# Reshaping a nanobody against a bacterial CENP-V/GFA domain protein

Target, a bacterial CENP-V/GFA domain-containing protein: MFNAECHCGNVKLAAKEPPPSLTSCDCSICNRMGALWAYYLSESVEIETSHTNFASYSWGEKSIDFHHCTNCGCVTHYTSIQENGDRLTAINARMASPADIDSIPVRRFDGAVSWKYLDDTNA

Starting nanobody: QVQLVESGGALVQPGGSLRLSCAASGFTSSDYYMRWYRQAPGKEREWVAGMSSGGSSTSYEDSVKGRFTISRDDARNTVYLQMNSLKPEDTAVYYCNVIDIRSYWGQGTQVTVSS

Co-folded model of the target and the binder:
Amino acid sequence: MFNAECHCGNVKLAAKEPPPSLTSCDCSICNRMGALWAYYLSESVEIETSHTNFASYSWGEKSIDFHHCTNCGCVTHYTSIQENGDRLTAINARMASPADIDSIPVRRFDGAVSWKYLDDTNA
Amino acid sequence: QVQLVESGGALVQPGGSLRLSCAASGFTSSDYYMRWYRQAPGKEREWVAGMSSGGSSTSYEDSVKGRFTISRDDARNTVYLQMNSLKPEDTAVYYCNVIDIRSYWGQGTQVTVSS
């Protein structure tokens, strides 16, 4: 079980299992948000909120929508649509307890240039 | 390139067993959560089983617990789904899946359980 919520508790997210790693993307928007992304198929993420939780902000080719709590401002997740039509939800793991993520390895992703994980040995 | 290829699907009688294989290439499967999904005609795709990176943790959808077992062979970069006590409701195309910033699927393997 992996649980995350914004600071005020208005937006809560849950997944059945913790991520094997967190992604630190260095593209301009992800860098400014300071987020650590945990990726899931959207159908496997339960989202609970008591009111509308976003202003939606689309970046690049508008395939990615960033969501934040309208009360406390926390960036809780983003959603994306893959070329194959899948919908992914990236939970911002900074919304989880620090104790829940301390032992999860962080992988660096070069979102600014190569669009590759920097620890990949295969292209 | 990342590629997943499922095999082992067959026609089997109720109560029978099958072992599915998911051969991975372009990445090391033990570094990821490897997942099995299935999709029956006219239904949405549903999660069946998952295996954590390193293989220390496995999880199953409630209806398959005790009947299905996920395992892997790191030397072959392959994940397996052992399916026992098969029921007609298990009839579906079975897919393996891995996710990072992208989602990857194989083409699937058909499992049919009928008399």

The site centres on target strands bearing Tyr39, Leu41, Leu88, Phe109, Trp115 and Tyr117, with Glu17, Glu43, Asp86 and Arg107 supplying charges. The binder meets it through CDR1, CDR3 and framework residues. Numbering runs sequentially along each chain, without an antibody scheme. Every structure and outcome here is a computer prediction, not a laboratory measurement.

## Trial 1

Q: Is R35D/S59A a predicted upgrade?

A: No, a downgrade, with no reliable pose. The binder's CDR1 Arg35 forms a salt bridge with target Glu17, which CDR2 Ser59 only grazes. Aspartate would plausibly repel that glutamate.

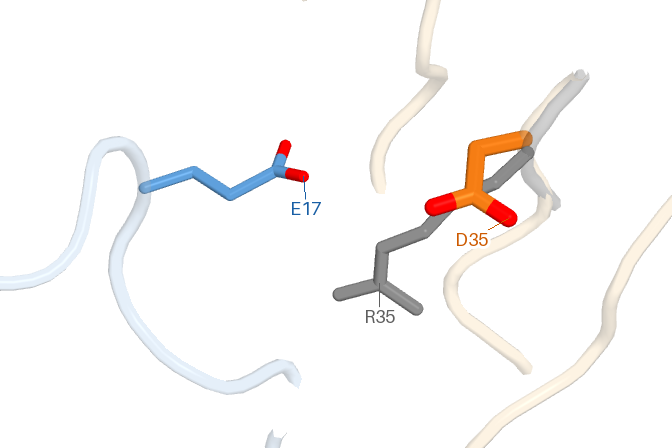
R35D overlaid on the earlier pose near Glu17, with the old side chain gray, the new orange and target residues blue. Throughout, dashed lines are the polar contacts of just the one model drawn; the discussion ignores those that don't recur across predictions.

## Trial 2

Q: Does R35N/I101F send predicted binding up, down or nowhere?

A: Far down, leaving the pose uncertain. Asparagine cannot preserve the salt bridge. The binder's CDR3 Ile101 rests against target Tyr39, Phe109 and Trp115, where phenylalanine may fit differently. Either replacement could be responsible.

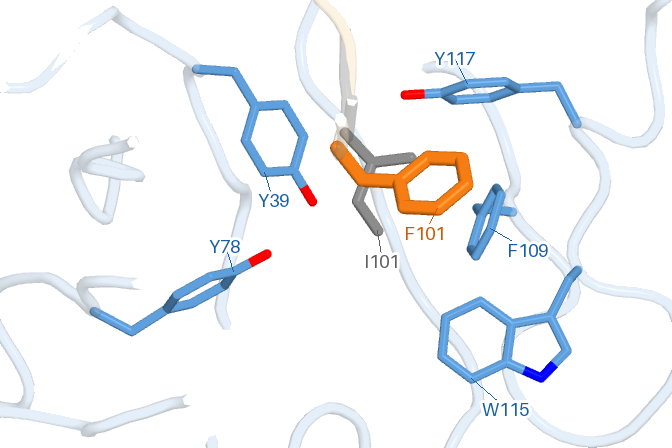
I101F among target Tyr39, Phe109, Trp115 and Tyr117.

## Trial 3

Q: Is predicted binding gained or reduced with Y33F/I101M?

A: Greatly reduced, without a dependable pose. Binder Tyr33, lying against target Glu17 and Pro20, loses its hydroxyl, while position 101 becomes flexible. Both changes look mild, and the contacts don't explain the drop.

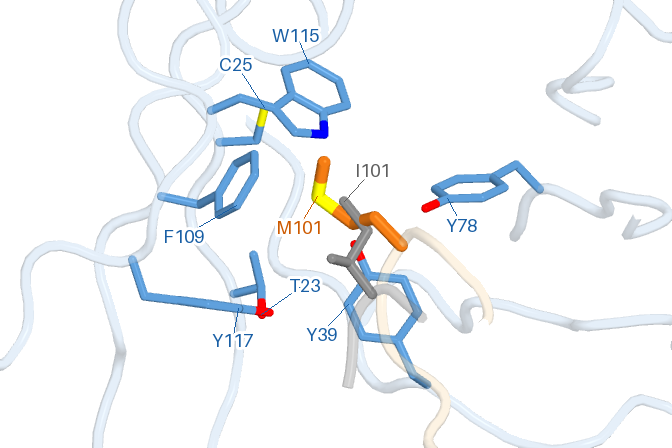
I101M beside target Tyr39, Tyr78, Phe109 and Trp115.

## Trial 4

Q: Does the model call R35H/I99L/D100F an upgrade?

A: No, a large downgrade, and docking is uncertain. Short, mostly neutral histidine probably cannot replace Arg35. The binder also alters Ile99, against target Tyr39, Leu41 and Leu88, and Asp100, against target Tyr117, so blame cannot be assigned.

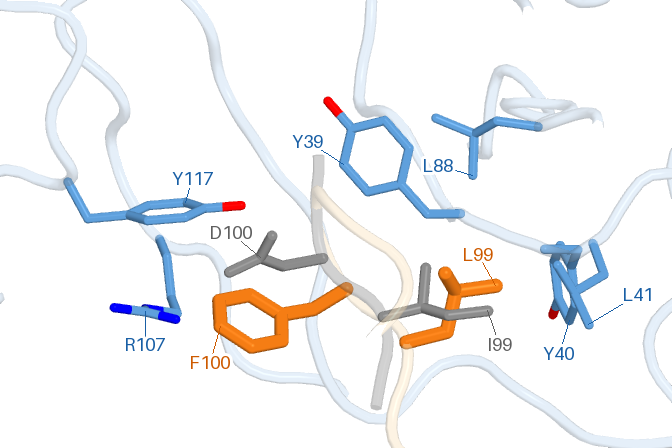
I99L/D100F near target Tyr39, Leu41, Leu88 and Tyr117.

## Trial 5

Q: Up, down or flat: what is predicted for T28N/S103V?

A: About flat. Binder position 28 has no steady contact either way. Val103 gives up serine's hydrogen bond to target Asp86 but reaches target Leu41, possibly an even trade. The starting sequence remains the working design.

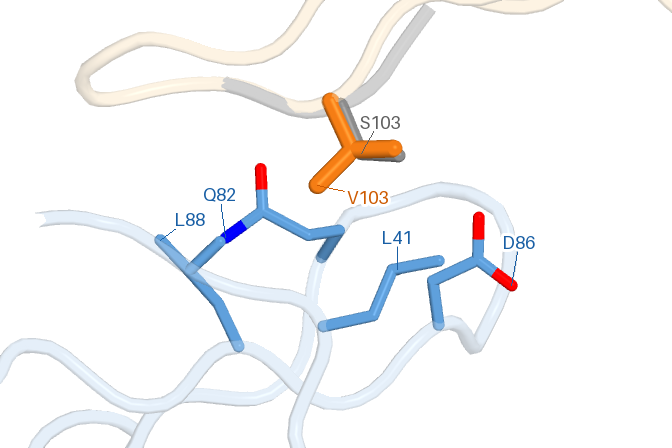
S103V among target Leu41, Gln82, Asp86 and Leu88.

## Trial 6

Q: Is binding expected to be gained or reduced with N97R/S103L?

A: Sharply reduced, with no credible pose. Binder Asn97 has no lasting target contact, but a long, charged arginine might disturb the base of CDR3. Alternatively, leucine may fit poorly beside target Asp86 and Leu88.

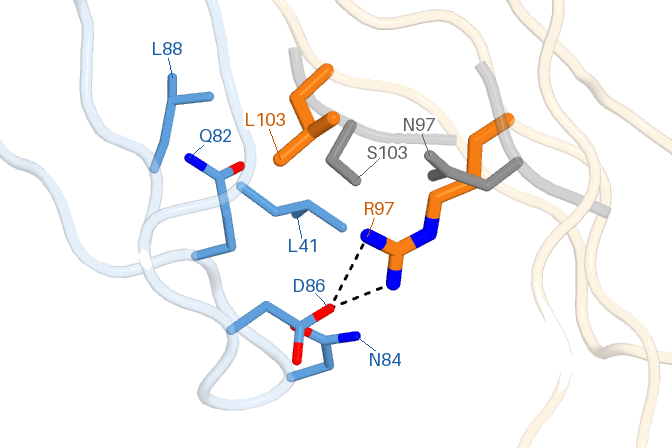
N97R/S103L near target Leu41, Gln82, Asp86 and Leu88.

## Trial 7

Q: Is R35G/R102K an upgrade in the model?

A: No, a steep downgrade, with the pose unresolved. Binder Lys102 keeps the charge of the arginine lying against target Trp115. Glycine erases the salt-bridging side chain at 35, making it the likelier cause.

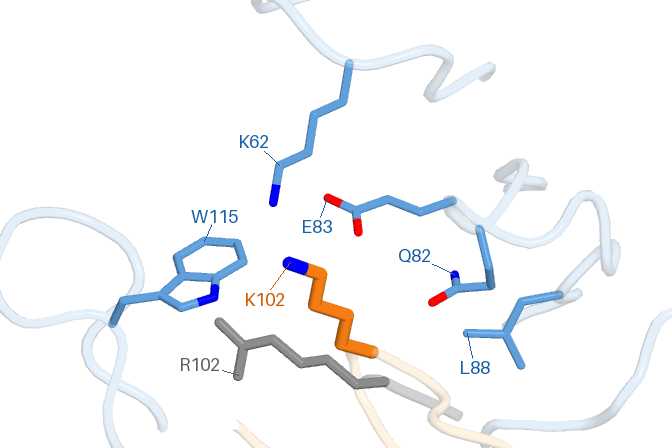
R102K near target Gln82, Glu83 and Trp115.

## Trial 8

Q: Which way does I101L/R102L/S103I move predicted binding?

A: Up, giving a new working design. Binder Leu101 contacts target Tyr39, Phe109 and Tyr117, while Leu102 still meets target Trp115. Ile103 trades a hydrogen bond to target Asp86 for added packing on target Leu41. Binder Asp100 also gains a hydrogen bond to target Tyr117. Fuller hydrophobic coverage may explain the gain.

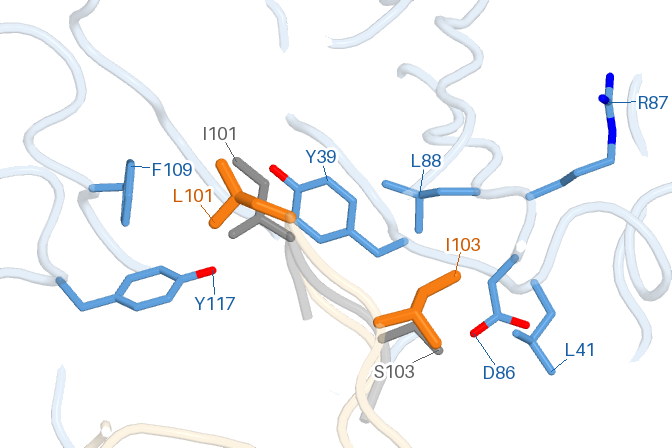
I101L/S103I against target Tyr39, Leu41, Leu88, Phe109 and Tyr117.

## Trial 9

Q: Does D31N/Y32I gain or reduce computed binding?

A: It gains a great deal and becomes the working design. Binder Asn31 keeps the backbone hydrogen bond to target Arg107, while Ile32 abandons tyrosine's contact with target Tyr117. Binder Ser29 now hydrogen-bonds to target Arg107, and Arg35 recovers its salt bridge with target Glu17. Some CDR3 contacts fade, so the benefit may come from reseating CDR1.

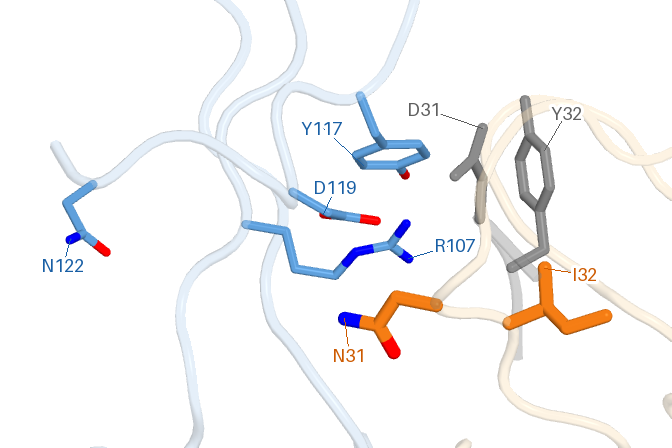
D31N/Y32I near target Arg107, Tyr117 and Asp119.

## Trial 10

Q: Is D100M/L102Q a predicted upgrade?

A: No, a large downgrade. Binder Met100 only brushes target Tyr117, where aspartate packs, and position 102 stays marginal. The pose shifts, and framework Arg45 loses its salt bridge with target Glu43. Asp100 may help position the loop.

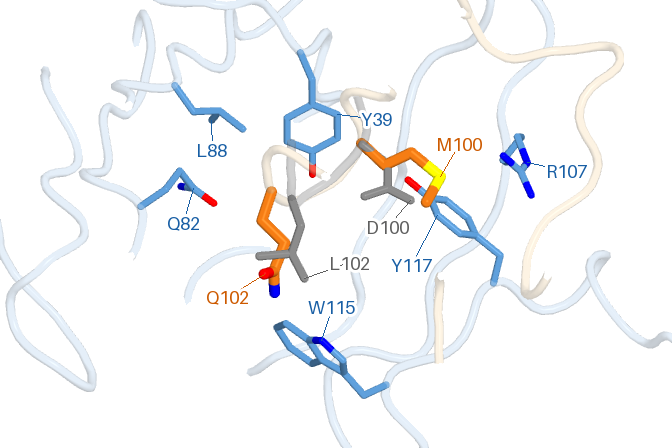
D100M/L102Q near target Tyr39, Gln82, Leu88 and Tyr117.

## Trial 11

Q: Up, down or flat in the model for N31I/D100I/I103N?

A: Far down, with no trustworthy pose. The binder changes its contacts with target Arg107 and Tyr117 together, and puts polar asparagine against target Leu41 and Leu88. That last mismatch is plausible but not isolated.

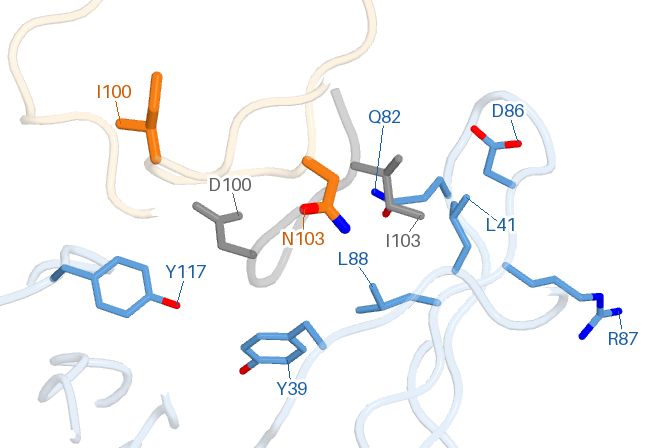
D100I/I103N overlaid on the earlier pose, near target Leu41, Leu88 and Tyr117.

## Trial 12

Q: Is predicted binding gained or reduced with L101G/I103F?

A: Heavily reduced, and no clear pose emerges. Glycine removes the binder side chain now touching target Tyr39, Phe109, Trp115 and Tyr117. Phenylalanine may also crowd the space beside target Leu41 and Leu88.

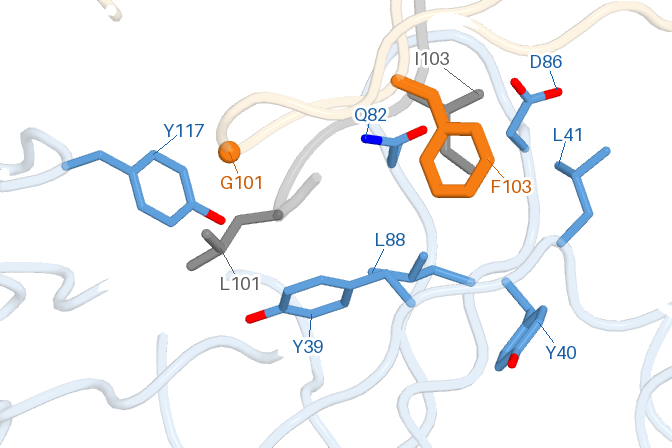
L101G/I103F near target Tyr39, Leu41, Leu88 and Tyr117.

## Trial 13

Q: Does S57M/I99F/L101Y come out as a modelled upgrade?

A: No, a downgrade. Binder Met57 only skims target Pro19 and Pro20. Phe99 and Tyr101 retain their predecessors' partners, and Tyr101 adds a backbone hydrogen bond to target Gln82. The contacts don't explain the loss, though the rings may fit less comfortably.

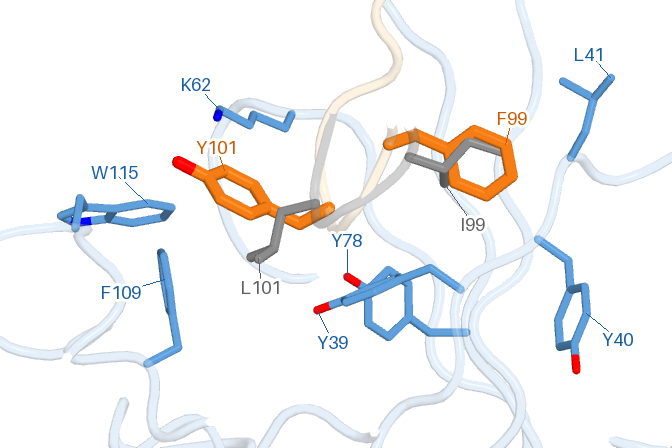
I99F/L101Y beside target Tyr39, Tyr40, Leu41, Phe109 and Trp115.

## Trial 14

Q: Where does L102R/I103A take predicted binding?

A: Far down. Binder position 102 hardly reaches the target before or after. Ala103 makes a backbone hydrogen bond to target Gln82 but loses isoleucine's packing on target Leu41 and Leu88. The pose moves, suggesting that this packing steadies it.

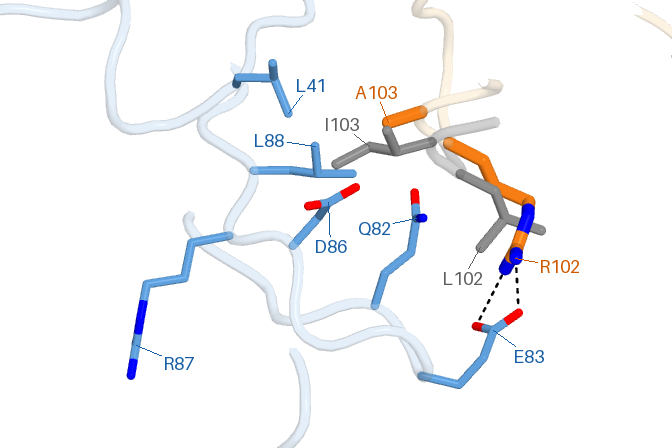
L102R/I103A near target Leu41, Gln82, Asp86 and Leu88.

## Trial 15

Q: Is binding computed to be gained or reduced with N31H/Y33L?

A: Reduced. Binder His31 moves to target Pro20, Ser21 and Pro105, while Leu33 keeps target Pro20 and adds Glu17. The hydrogen bonds from binder positions 29 and 31 to target Arg107 disappear, and the new contacts apparently don't compensate.

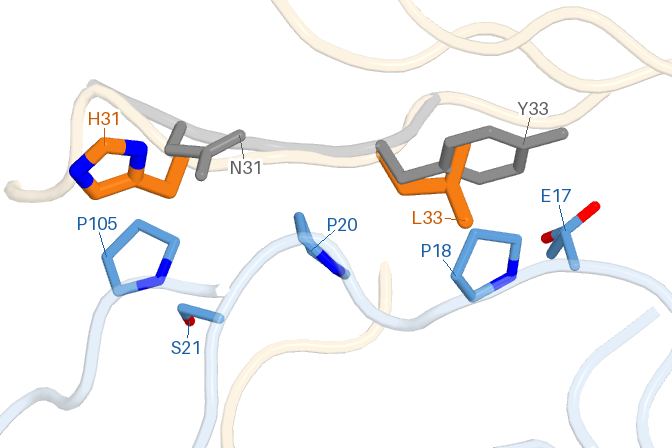
N31H/Y33L near target Glu17, Pro20, Ser21 and Pro105, with the old binder overlaid on the new pose.

## Trial 16

Q: Is L101I/L102R expected to be an upgrade?

A: No, more of a sidegrade, so the working design stands. Binder Ile101 keeps three aromatic partners but loses target Tyr117, while Arg102 reaches target Trp115. Since restoring both original residues costs little, position 103 probably mattered most in trials 8 and 14.

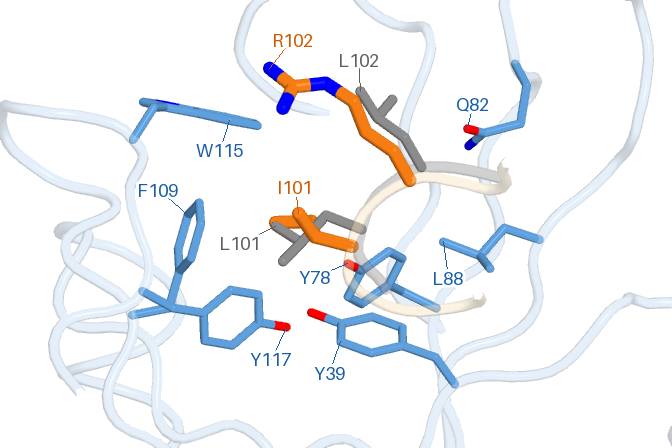
L101I/L102R among target Tyr39, Phe109, Trp115 and Tyr117.

## Trial 17

Q: Up, down or flat: how does S52G/I99M affect predicted binding?

A: Up, and both replacements join the working design. Binder Met99 keeps target Tyr40 and Leu41, exchanging Tyr39 for Leu88. Gly52 makes no steady contact, but may let CDR2 settle, as binder Ser57 now hydrogen-bonds to the target Pro20 backbone. Framework contacts grow, while CDR1's hydrogen bonds to target Arg107 prove dispensable here. Neither replacement can be credited alone.

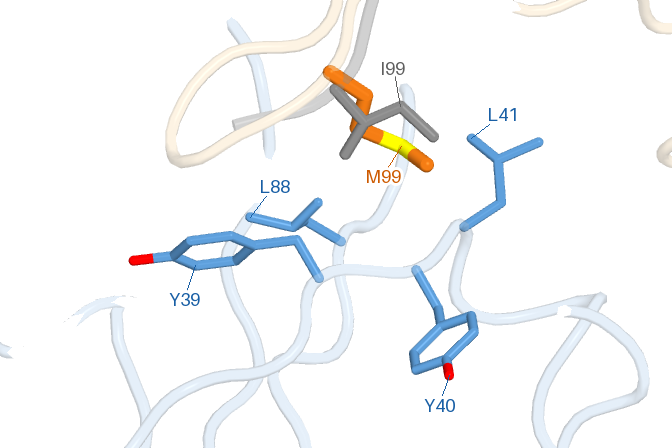
I99M among target Tyr39, Tyr40, Leu41 and Leu88.

## Trial 18

Q: Does S30V/D100S gain or reduce modelled binding?

A: It reduces it. Binder Val30 just grazes target Asp119, and Ser100 retains aspartate's packing on target Tyr39 and Tyr117. The contacts leave this loss unexplained.

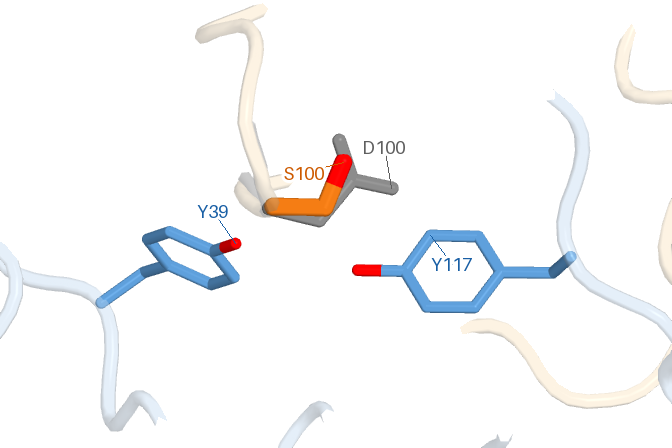
D100S beside target Tyr39 and Tyr117.

## What this target wants

The best design comes from trial 17. It carries D31N/Y32I/S52G/I99M/I101L/R102L/S103I and is predicted to bind far better than the start, in a confidently modelled pose.

Final nanobody: QVQLVESGGALVQPGGSLRLSCAASGFTSSNIYMRWYRQAPGKEREWVAGMGSGGSSTSYEDSVKGRFTISRDDARNTVYLQMNSLKPEDTAVYYCNVMDLLIYWGQGTQVTVSS

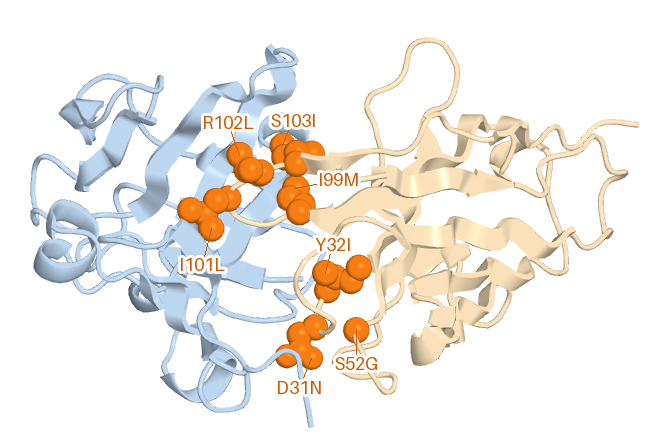
The final complex, with the target pale blue, the binder pale orange and changed side chains as orange spheres.

The predictions favor a nonaromatic, hydrophobic core in CDR3: methionine at binder position 99 against target Tyr40, Leu41 and Leu88; leucine or isoleucine at 101 among the target's aromatics; and isoleucine at 103 over target Leu41 and Leu88. Position 102 tolerates leucine or arginine.

Around that core, they favor complementary charges: binder Arg35 with target Glu17, Arg45 with target Glu43 and Asp86, and Glu61 with target Lys16. Binder Tyr37 and Trp105 further cover target Leu41. The Asn31/Ile32 pair is worth keeping, as is Gly52 alongside Met99.

The predictions disfavor replacing binder Arg35 or Asp100, placing rings at 99, 101 or 103, and shrinking 101 or 103 to glycine or alanine. Each of these changes came with other replacements, so the cautions are inferences.